Mutating a minibinder against a fungal ribonuclease H

A tryptophan on a helix of ribonuclease H from Mycenaceae offered a binder both a broad aromatic surface and a hydrogen-bonding partner. The site around it included another tryptophan, a tyrosine, and loops bearing asparagines and arginines. This enzyme was the target of an 82-residue minibinder. Binding was never measured, and every structure and outcome here came from computational prediction.

Target sequence: MPYKLDVWTDGACRGNGKPGAVAGAGAWFSRPMQGSTRWSRQLAQYPVPTNQRAELAGVVLALELAVQRREQLDFDPFFILTIHTDSRYAIGCLRDWIEKWKYNGWYNARGLPVANRDLIEEASDMMDGIKNGGRVDSVWVRREQNVEADRLANEACDKAEQDLRESPDSDSDW

Starting binder sequence: QEEISGLEKARQIVAKFKKDYAKAKKGGKKKISDVELELFDDLQAAVESGKITYDQKNAIFDAMVDDPESDGTDEMLKSLFQ

This is the structural model for those sequences.
């Protein structure tokens, strides 16, 4: 019997592309992952966060948890992961454009490096791992159908903003 | 070559996108997803050259992929650049 897992992903970013931007990733699962269906994670300050980076980071968070869950399953069942996102950009990256980029060395049509290659490759590598004895599907959903993932992404942004207020410049904690 | 404003750069990018979208929709050689990628790449290059902001890029990209044939595009662009 195949193991089926559905996850809704989203990203949020405040200060989009500017110094001091904060971003968060959200993942909401159809069943508990390590005791919770709700997961969020802040993005690093570098590379400077954007909304598109956050959307990809939501997919990466979901894939990390799915890989961990699969590794815990007895009898190695056929693993089916469905990733739901309201990001046409994320779906484009991972379903439509990535094989072209792998072939051409990760340059866009203008001859410039593909944006967000690091997150796209990380997601693709995990997806390839799941496809060995499983399947990964990407499904576009409307924003109104992605409310929980959006809430989780924004909770990570709230936490990131709080952490910046409570984390003064270096050497100021003494 | 004469330097152009961020608004005029955005107009050029959107005009190209709308033309290419119309061709792809009629069964041209490019898929709609490839036309959307070119829009993303053009907007990203405009950000990297300092012509537009990331907020302007995000708003333009989302508006165009959501409603490629919108009649209100230039009014939206003007509002983003004031």
């Amino acid at each position: 019997m195949p193991y089926k897992l559905d996850v809704w992903t989203d990203g949020a970013c405040r200060g989009n592309g500017k110094p001091g931007a904060v971003a968060g990733a959200g993942a909401w699962f159809s069943r508990p992952m390590q005791g919770s269906t709700r997961w969020s994670r802040q993005l690093a300050q570098y590379p400077v966060p954007t909304n598109q980076r956050a959307e990809l980071a939501g997919v990466v968070l979901a894939l990390e948890l799915a890989v961990q869950r699969r590794e815990q399953l007895d009898f190695d069942p056929f693993f089916i992961l469905t990733i739901h996102t309201d990001s046409r950009y994320a779906i484009g990256c991972l379903r439509d454009w990535i094989e072209k980029w792998k072939y051409n060395g990760w340059y866009n049509a203008r001859g410039l490096p593909v944006a967000n290659r690091d997150l796209i490759e990380e997601a693709s590598d995990m997806m390839d791992g799941i496809k060995n004895g499983g399947r990964v599907d990407s499904v576009w959903v409307r924003r109104e159908q992605n409310v929980e993932a959006d809430r989780l992404a924004n909770e990570a942004c709230d936490k990131a903003e709080q952490d910046l207020r409570e984390s003064p410049d270096s050497d100021s904690d003494w | 070559q004469e330097e152009i404003s961020g608004l005029e750069k955005a107009r050029q990018i959107v005009a190209k996108f709308k033309k290419d979208y119309a061709k792809a929709k009629k069964g041209g050689k490019k898929k709609i997803s490839d036309v959307e990628l070119e829009l993303f790449d053009d907007l990203q290059a405009a950000v990297e050259s300092g012509k537009i902001t990331y907020d302007q890029k995000n708003a333009i990209f989302d508006a165009m992929v959501d409603d490629p044939e919108s009649d209100g595009t230039d009014e939206m662009l003007k509002s983003l650049f004031q």

On the binder's second helix, Leu37 lay against the target's Trp97 and Trp101, while Asp34 and Asp42 formed salt bridges with the target's Lys100 and Arg110, respectively. The binder's third helix ran from Tyr54, beside target Asn16, to Val65, beside target Arg88. Each round mutated the best design so far and was judged against it.

In round 1, p.Ser33Pro was computed to be unfavorable and was dropped. Like serine, proline at this second-helix position touched target Asp96 and kept a backbone hydrogen bond with target Trp97, so the contacts did not explain the setback.

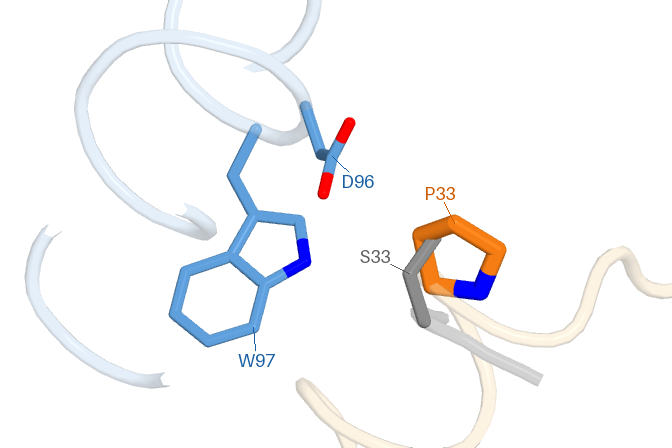
The binder's p.Ser33Pro near target Asp96 and Trp97, with the old side chain gray, the new one orange and target residues blue. Throughout, dashed lines are the polar contacts of just the one model drawn; the discussion ignores those that don't recur across predictions.

Round 2 combined p.Asp41Tyr and p.Val65Trp, which were expected to hurt greatly. Binder Asp41 had rested on target Asn108, and binder Val65 on target Arg88, but the variant could not be placed reliably. The aromatic rings may have crowded the interface, though neither could be blamed individually.

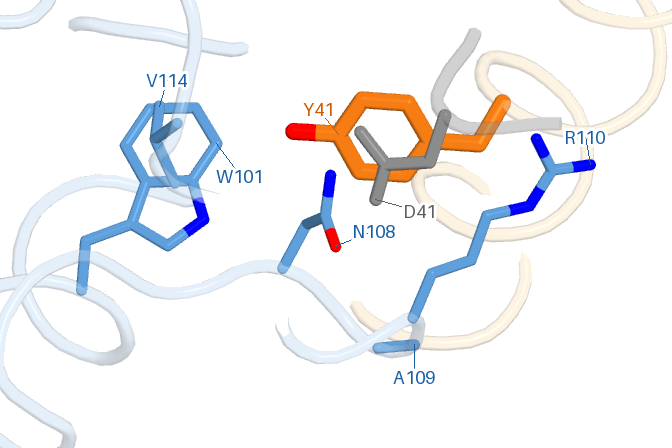
The binder's p.Asp41Tyr beside target Trp101, Asn108, Ala109 and Arg110.

Round 3 tried p.Asp62Trp, and the computed effect was strongly unfavorable. The aspartate, on the binder's third helix, had formed a salt bridge with target Arg143; with tryptophan, no dependable arrangement emerged. Losing the negative charge, adding bulk, or both could have been responsible.

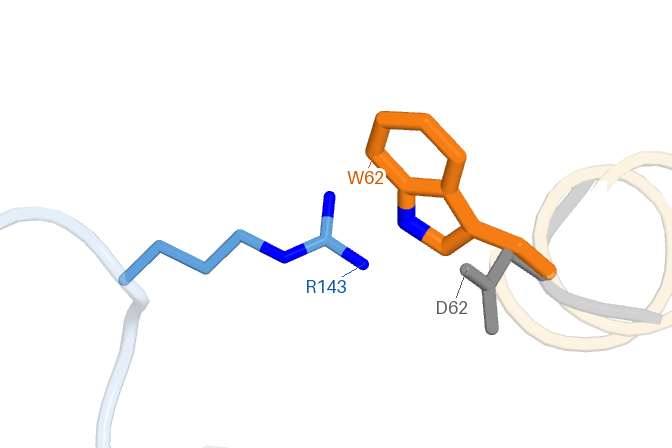
The p.Asp62Trp variant laid onto the earlier design's pose, near target Arg143.

In round 4, p.Ser33Met with p.Val65Glu was expected to hurt badly. Binder Met33 reached the target's Arg88, Ile91 and Asp96 but lost the backbone hydrogen bond with Trp97. Binder Glu65 replaced packing against target Arg88 with a backbone hydrogen bond. Elsewhere, binder Glu36 gained a salt bridge to that arginine, while binder Asp34 and Tyr54 lost their links to target Lys100 and Asn16, respectively. The new contacts apparently did not make up for the old ones.

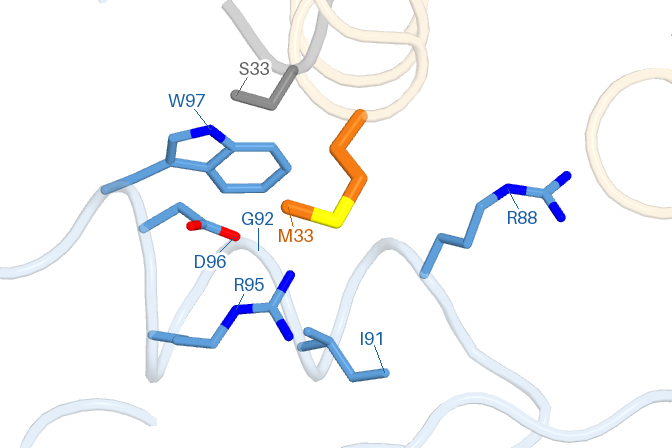
The binder's p.Ser33Met among target Arg88, Ile91, Asp96 and Trp97.

Round 5 paired p.Asp41Leu with p.Val65Tyr and was computed to be highly unfavorable. The original side chains had met target Asn108 and Arg88, but the new complex was too uncertain to interpret. As in round 2, larger, more hydrophobic residues at both positions together seemed a poor fit.

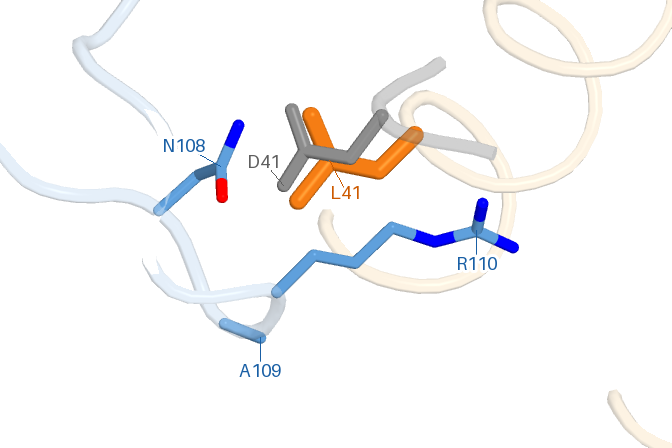
The binder's p.Asp41Leu next to target Asn108, Ala109 and Arg110.

The mutations of round 6, p.Ser33Asn and p.Asn58Leu, were expected to hurt severely. Binder Ser33 had sat by target Asp96 and Trp97, and binder Asn58, on the third helix, had hydrogen-bonded to target Asn16 and Gln52. A leucine side chain cannot make such bonds, a plausible cost, but with paired mutations and no trustworthy structure the cause stayed open.

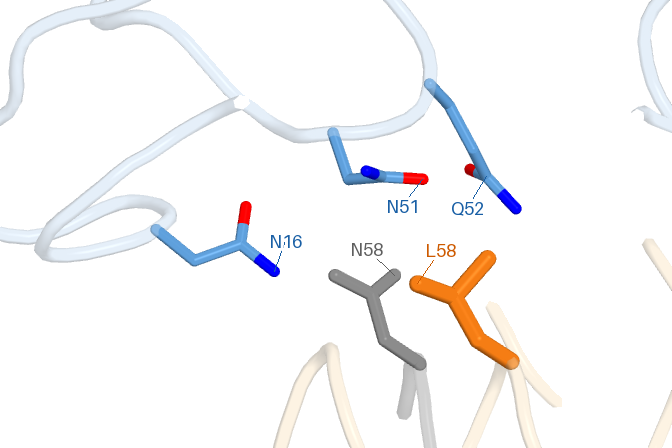
The binder's p.Asn58Leu facing target Asn16, Asn51 and Gln52.

For round 7, p.Leu37Tyr plus p.Asn58Trp was computed to be very unfavorable. The model found no convincing placement for the binder. Larger rings may have fitted poorly where leucine had met target Trp97 and Trp101, where asparagine had met target Asn16 and Gln52, or in both places. The starting sequence remained the best design so far.

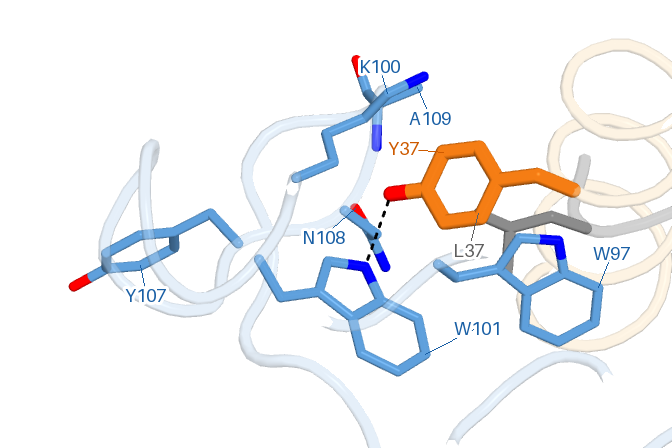
The binder's p.Leu37Tyr near target Trp97, Lys100 and Trp101.

Round 8 tried p.Phe40Asn, which was expected to help greatly. The phenylalanine, on the binder's second helix, had pressed against the target's Gln52, Tyr89 and Ala115. Asparagine still touched Tyr89 and now hydrogen-bonded to Gln52, although binder Ala45 lost contact with target Arg110. A smaller, polar side chain probably suited this partly polar spot better than a bulky hydrophobic ring. The mutation was carried forward.

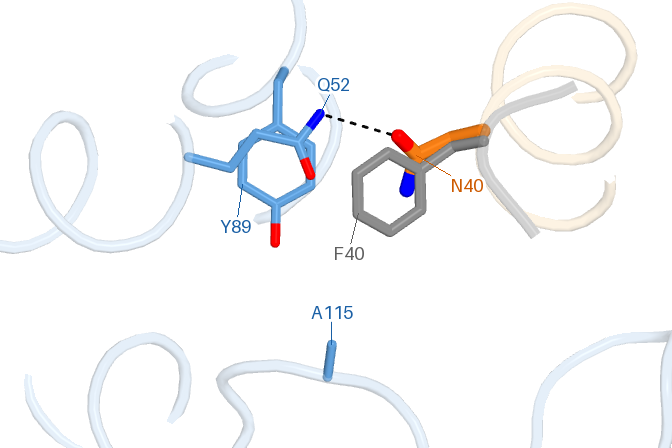
The binder's p.Phe40Asn beside target Gln52, Tyr89 and Ala115.

In round 9, p.Leu37Phe and p.Asn58Ser were together computed to be unfavorable. Binder Phe37 kept leucine's contacts with target Trp97 and Trp101. Binder Asn58, which in the best design so far leaned on target Asn51, gave way to a serine that hydrogen-bonded to target Asn16 and Asn51. Binder Ala45 also regained target Arg110. These apparent gains left the outcome unexplained, and the pair was dropped.

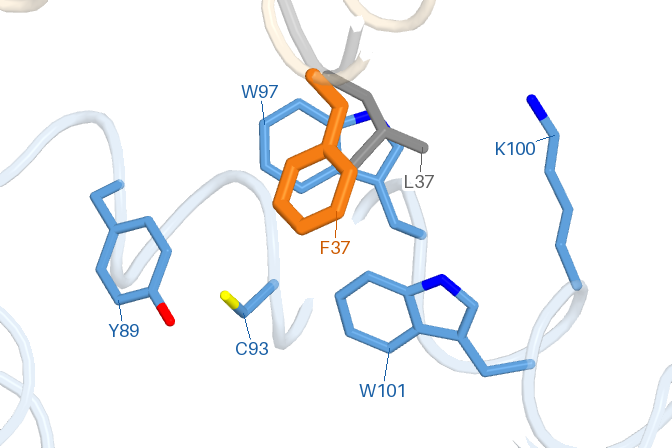
The binder's p.Leu37Phe among target Tyr89, Trp97 and Trp101.

The mutation in round 10, p.Phe61Val, was expected to hurt substantially. Binder Phe61, on the third helix, had lain against target Tyr89, whereas the variant had no well-defined position on the target. Valine is short and branched, and probably could not replace the contact between aromatic rings.

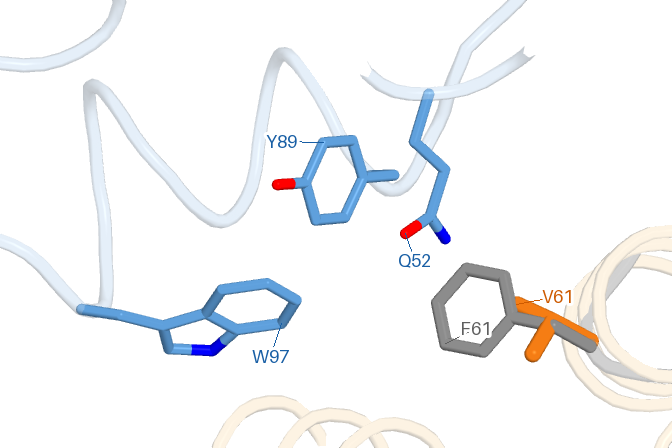
The p.Phe61Val variant laid onto the earlier design's pose, near target Gln52, Tyr89 and Trp97.

Round 11 joined p.Tyr54Thr to p.Val65Trp, with a strongly unfavorable computed result. Binder Tyr54 had covered the target's Asn16, Gly17 and Thr50 and made a backbone hydrogen bond with Asn16; threonine merely touched Asn16. Binder Trp65 still met target Arg88, but binder Phe61 shifted from the target's Tyr89 to its Arg88 and Trp97. Binder Asn58 left target Asn51, and binder Glu36 approached the similarly charged target Asp96. The cost may have come from this wider rearrangement.

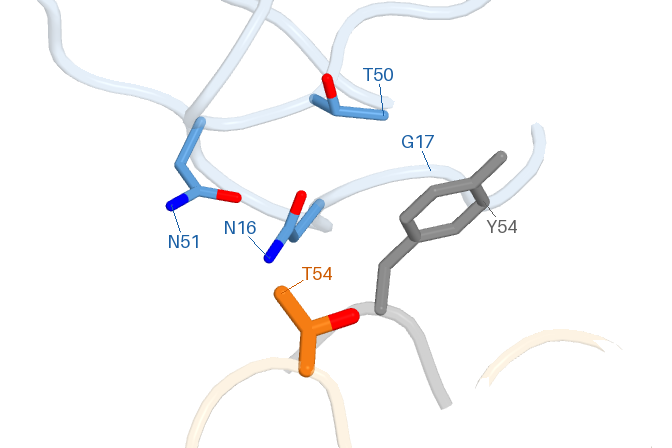
The binder's p.Tyr54Thr beside target Asn16, Gly17, Thr50 and Asn51.

In round 12, p.Val65Leu was computed to be roughly neutral and was not kept. Leucine lay against target Arg88 as valine had, suggesting that either modest aliphatic side chain could serve there.

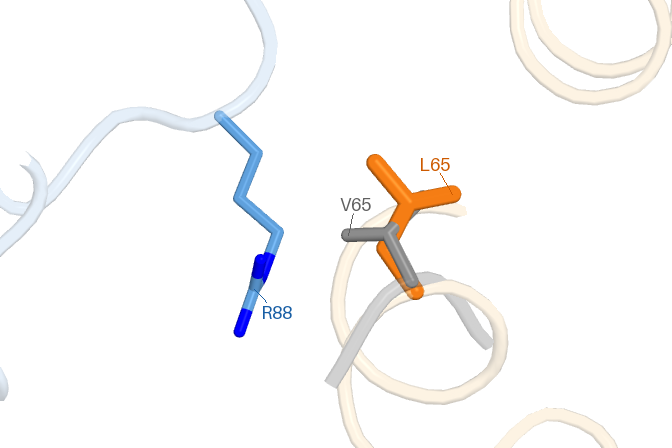
The binder's p.Val65Leu next to target Arg88.

Round 13 brought p.Asp55Asn, which was expected to make little difference and was not adopted. This third-helix position kept its hydrogen bond to target Asn16, so its charge seemed dispensable. Nearby, binder Asn58 traded contact with target Asn51 for a hydrogen bond to target Asn16.

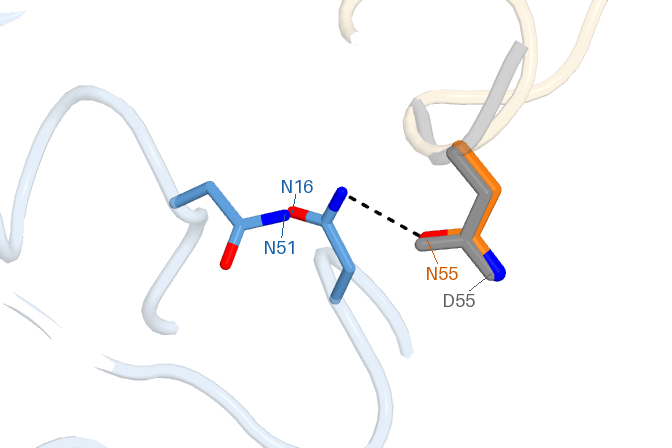
The binder's p.Asp55Asn facing target Asn16 and Asn51.

In round 14, p.Asn40His with p.Tyr54Thr was expected to hurt greatly. Binder His40 preserved the hydrogen bond to target Gln52 and the contact with target Tyr89, but binder Thr54 reached only target Thr50. Binder Asp55 settled against target Asn16, and binder Asn58 lost target Asn51. Together with round 11, this cast suspicion on removing the ring at position 54, although that mutation was never tested alone.

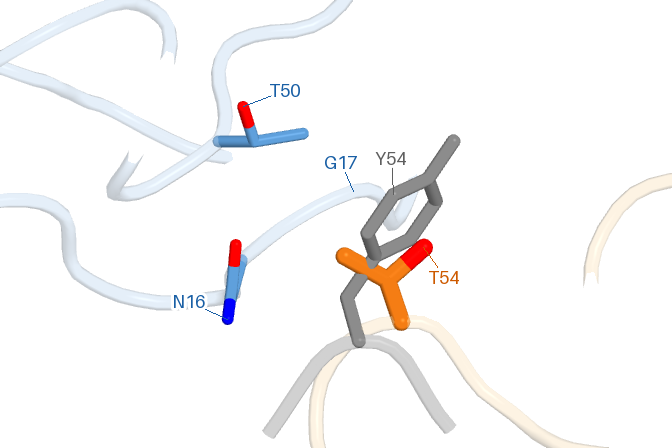
The binder's p.Tyr54Thr near target Asn16, Gly17 and Thr50.

Round 15 combined p.Glu36Ile and p.Asn58Asp and was computed to be favorable. On the binder's second helix, Glu36 had only grazed target Arg88 and Trp97, whereas isoleucine rested against the tryptophan. Binder Asp58 replaced simple contact with target Asn51 by hydrogen bonds to it and to target Asn16. Binder Ala45 regained target Arg110, while binder Tyr54 lost its backbone hydrogen bond with target Asn16. Hydrophobic cover for the tryptophan, a carboxylate accepting bonds from the asparagines, or both may have helped. Both mutations were carried forward.

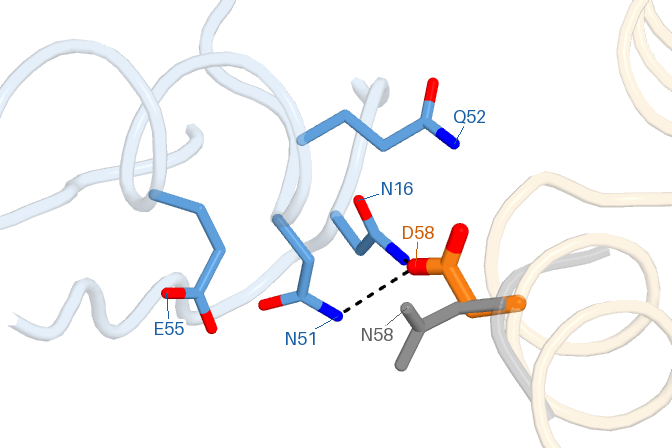
The binder's p.Asn58Asp among target Asn16, Asn51 and Gln52.

For round 16, p.Tyr54Phe was expected neither to help nor to hurt appreciably, and tyrosine stayed. Phenylalanine covered the same target residues, Asn16, Gly17 and Thr50, which suggested that the ring supplied the packing and the hydroxyl added little.

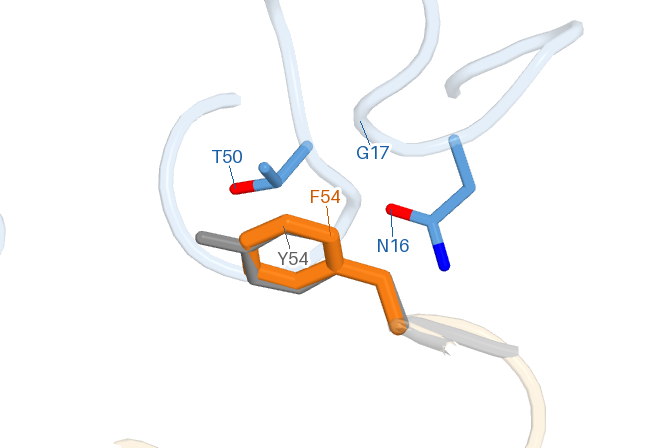
The binder's p.Tyr54Phe beside target Asn16, Gly17 and Thr50.

Round 17 paired p.Ser33Thr with p.Ile36Val, and the computed effect was about neutral. Binder Thr33 kept serine's contacts and added hydrogen bonds to target Asp96 and Trp97, while binder Val36 still met that tryptophan. These conservative changes seemed to preserve the local fit, but neither was retained.

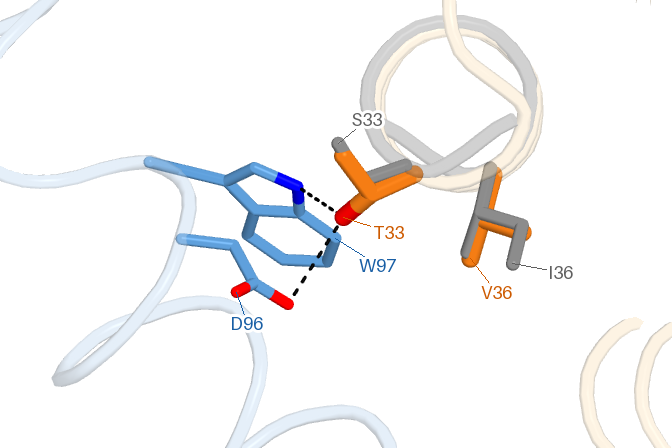
The binder's p.Ser33Thr and p.Ile36Val near target Asp96 and Trp97.

In round 18, p.Asn40Ser and p.Lys57Gln were expected to leave the design about as good as before, and were not kept. Binder Ser40 touched target Trp97 in place of target Gln52 and Tyr89. On the third helix, binder Gln57 only brushed target Gln52, to which lysine had hydrogen-bonded. Meanwhile, binder Leu37 reached target Lys100, binder Phe61 reached target Arg88, and binder Asp41 hydrogen-bonded to the backbone of target Ala109. Either these contacts compensated, or the bonds to target Gln52 mattered less than keeping binder position 40 small and polar.

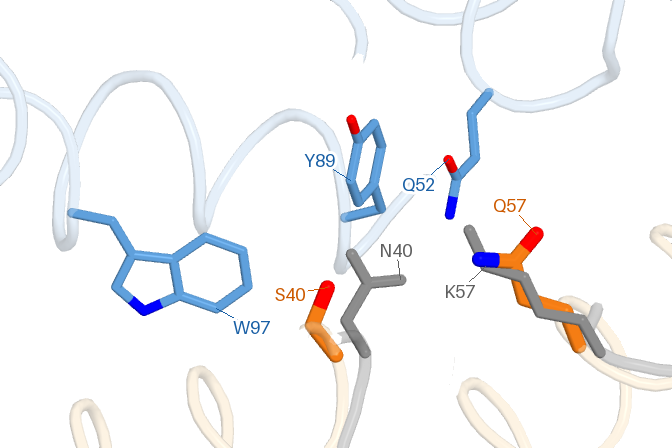
The binder's p.Asn40Ser and p.Lys57Gln near target Gln52, Tyr89 and Trp97.

The best design overall came from round 15 and carried p.Glu36Ile, p.Phe40Asn and p.Asn58Asp. It was computed to be far more favorable than the start, and its interface was predicted with confidence.

Final binder sequence: QEEISGLEKARQIVAKFKKDYAKAKKGGKKKISDVILELNDDLQAAVESGKITYDQKDAIFDAMVDDPESDGTDEMLKSLFQ

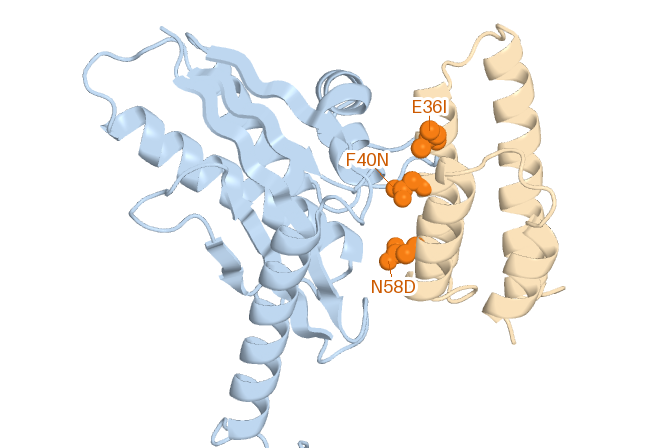
The whole final complex, with the target pale blue, the binder pale orange, and the side chains from p.Glu36Ile, p.Phe40Asn and p.Asn58Asp as orange spheres.

On the binder's second helix, the predictions most clearly favored a small polar residue at position 40, near target Gln52 and Tyr89. The preferred designs also had aliphatic side chains at 36 and 37 against the target's tryptophan patch, and serine or threonine at 33. On the third helix, they had phenylalanine at 61 against target Tyr89, aspartate at 62 opposite target Arg143, and tyrosine or phenylalanine at 54. Aspartate at 58 faced the target's asparagines, though its benefit was seen only alongside binder Ile36. Position 55 accepted aspartate or asparagine, and 65 valine or leucine. The salt bridges from binder Asp34 and Asp42 remained in the final design but were never tested directly.

The predictions argued against proline at 33, phenylalanine at 40, valine at 61 and tryptophan at 62. Less certainly, because the mutations came in pairs, they disfavored threonine at 54 and bulkier replacements at 33, 37, 41 or 58, as well as aromatic or acidic residues at 65. Overall, they favored side chains matched in size and polarity to each patch of the target, and extra contacts alone did not ensure a better design.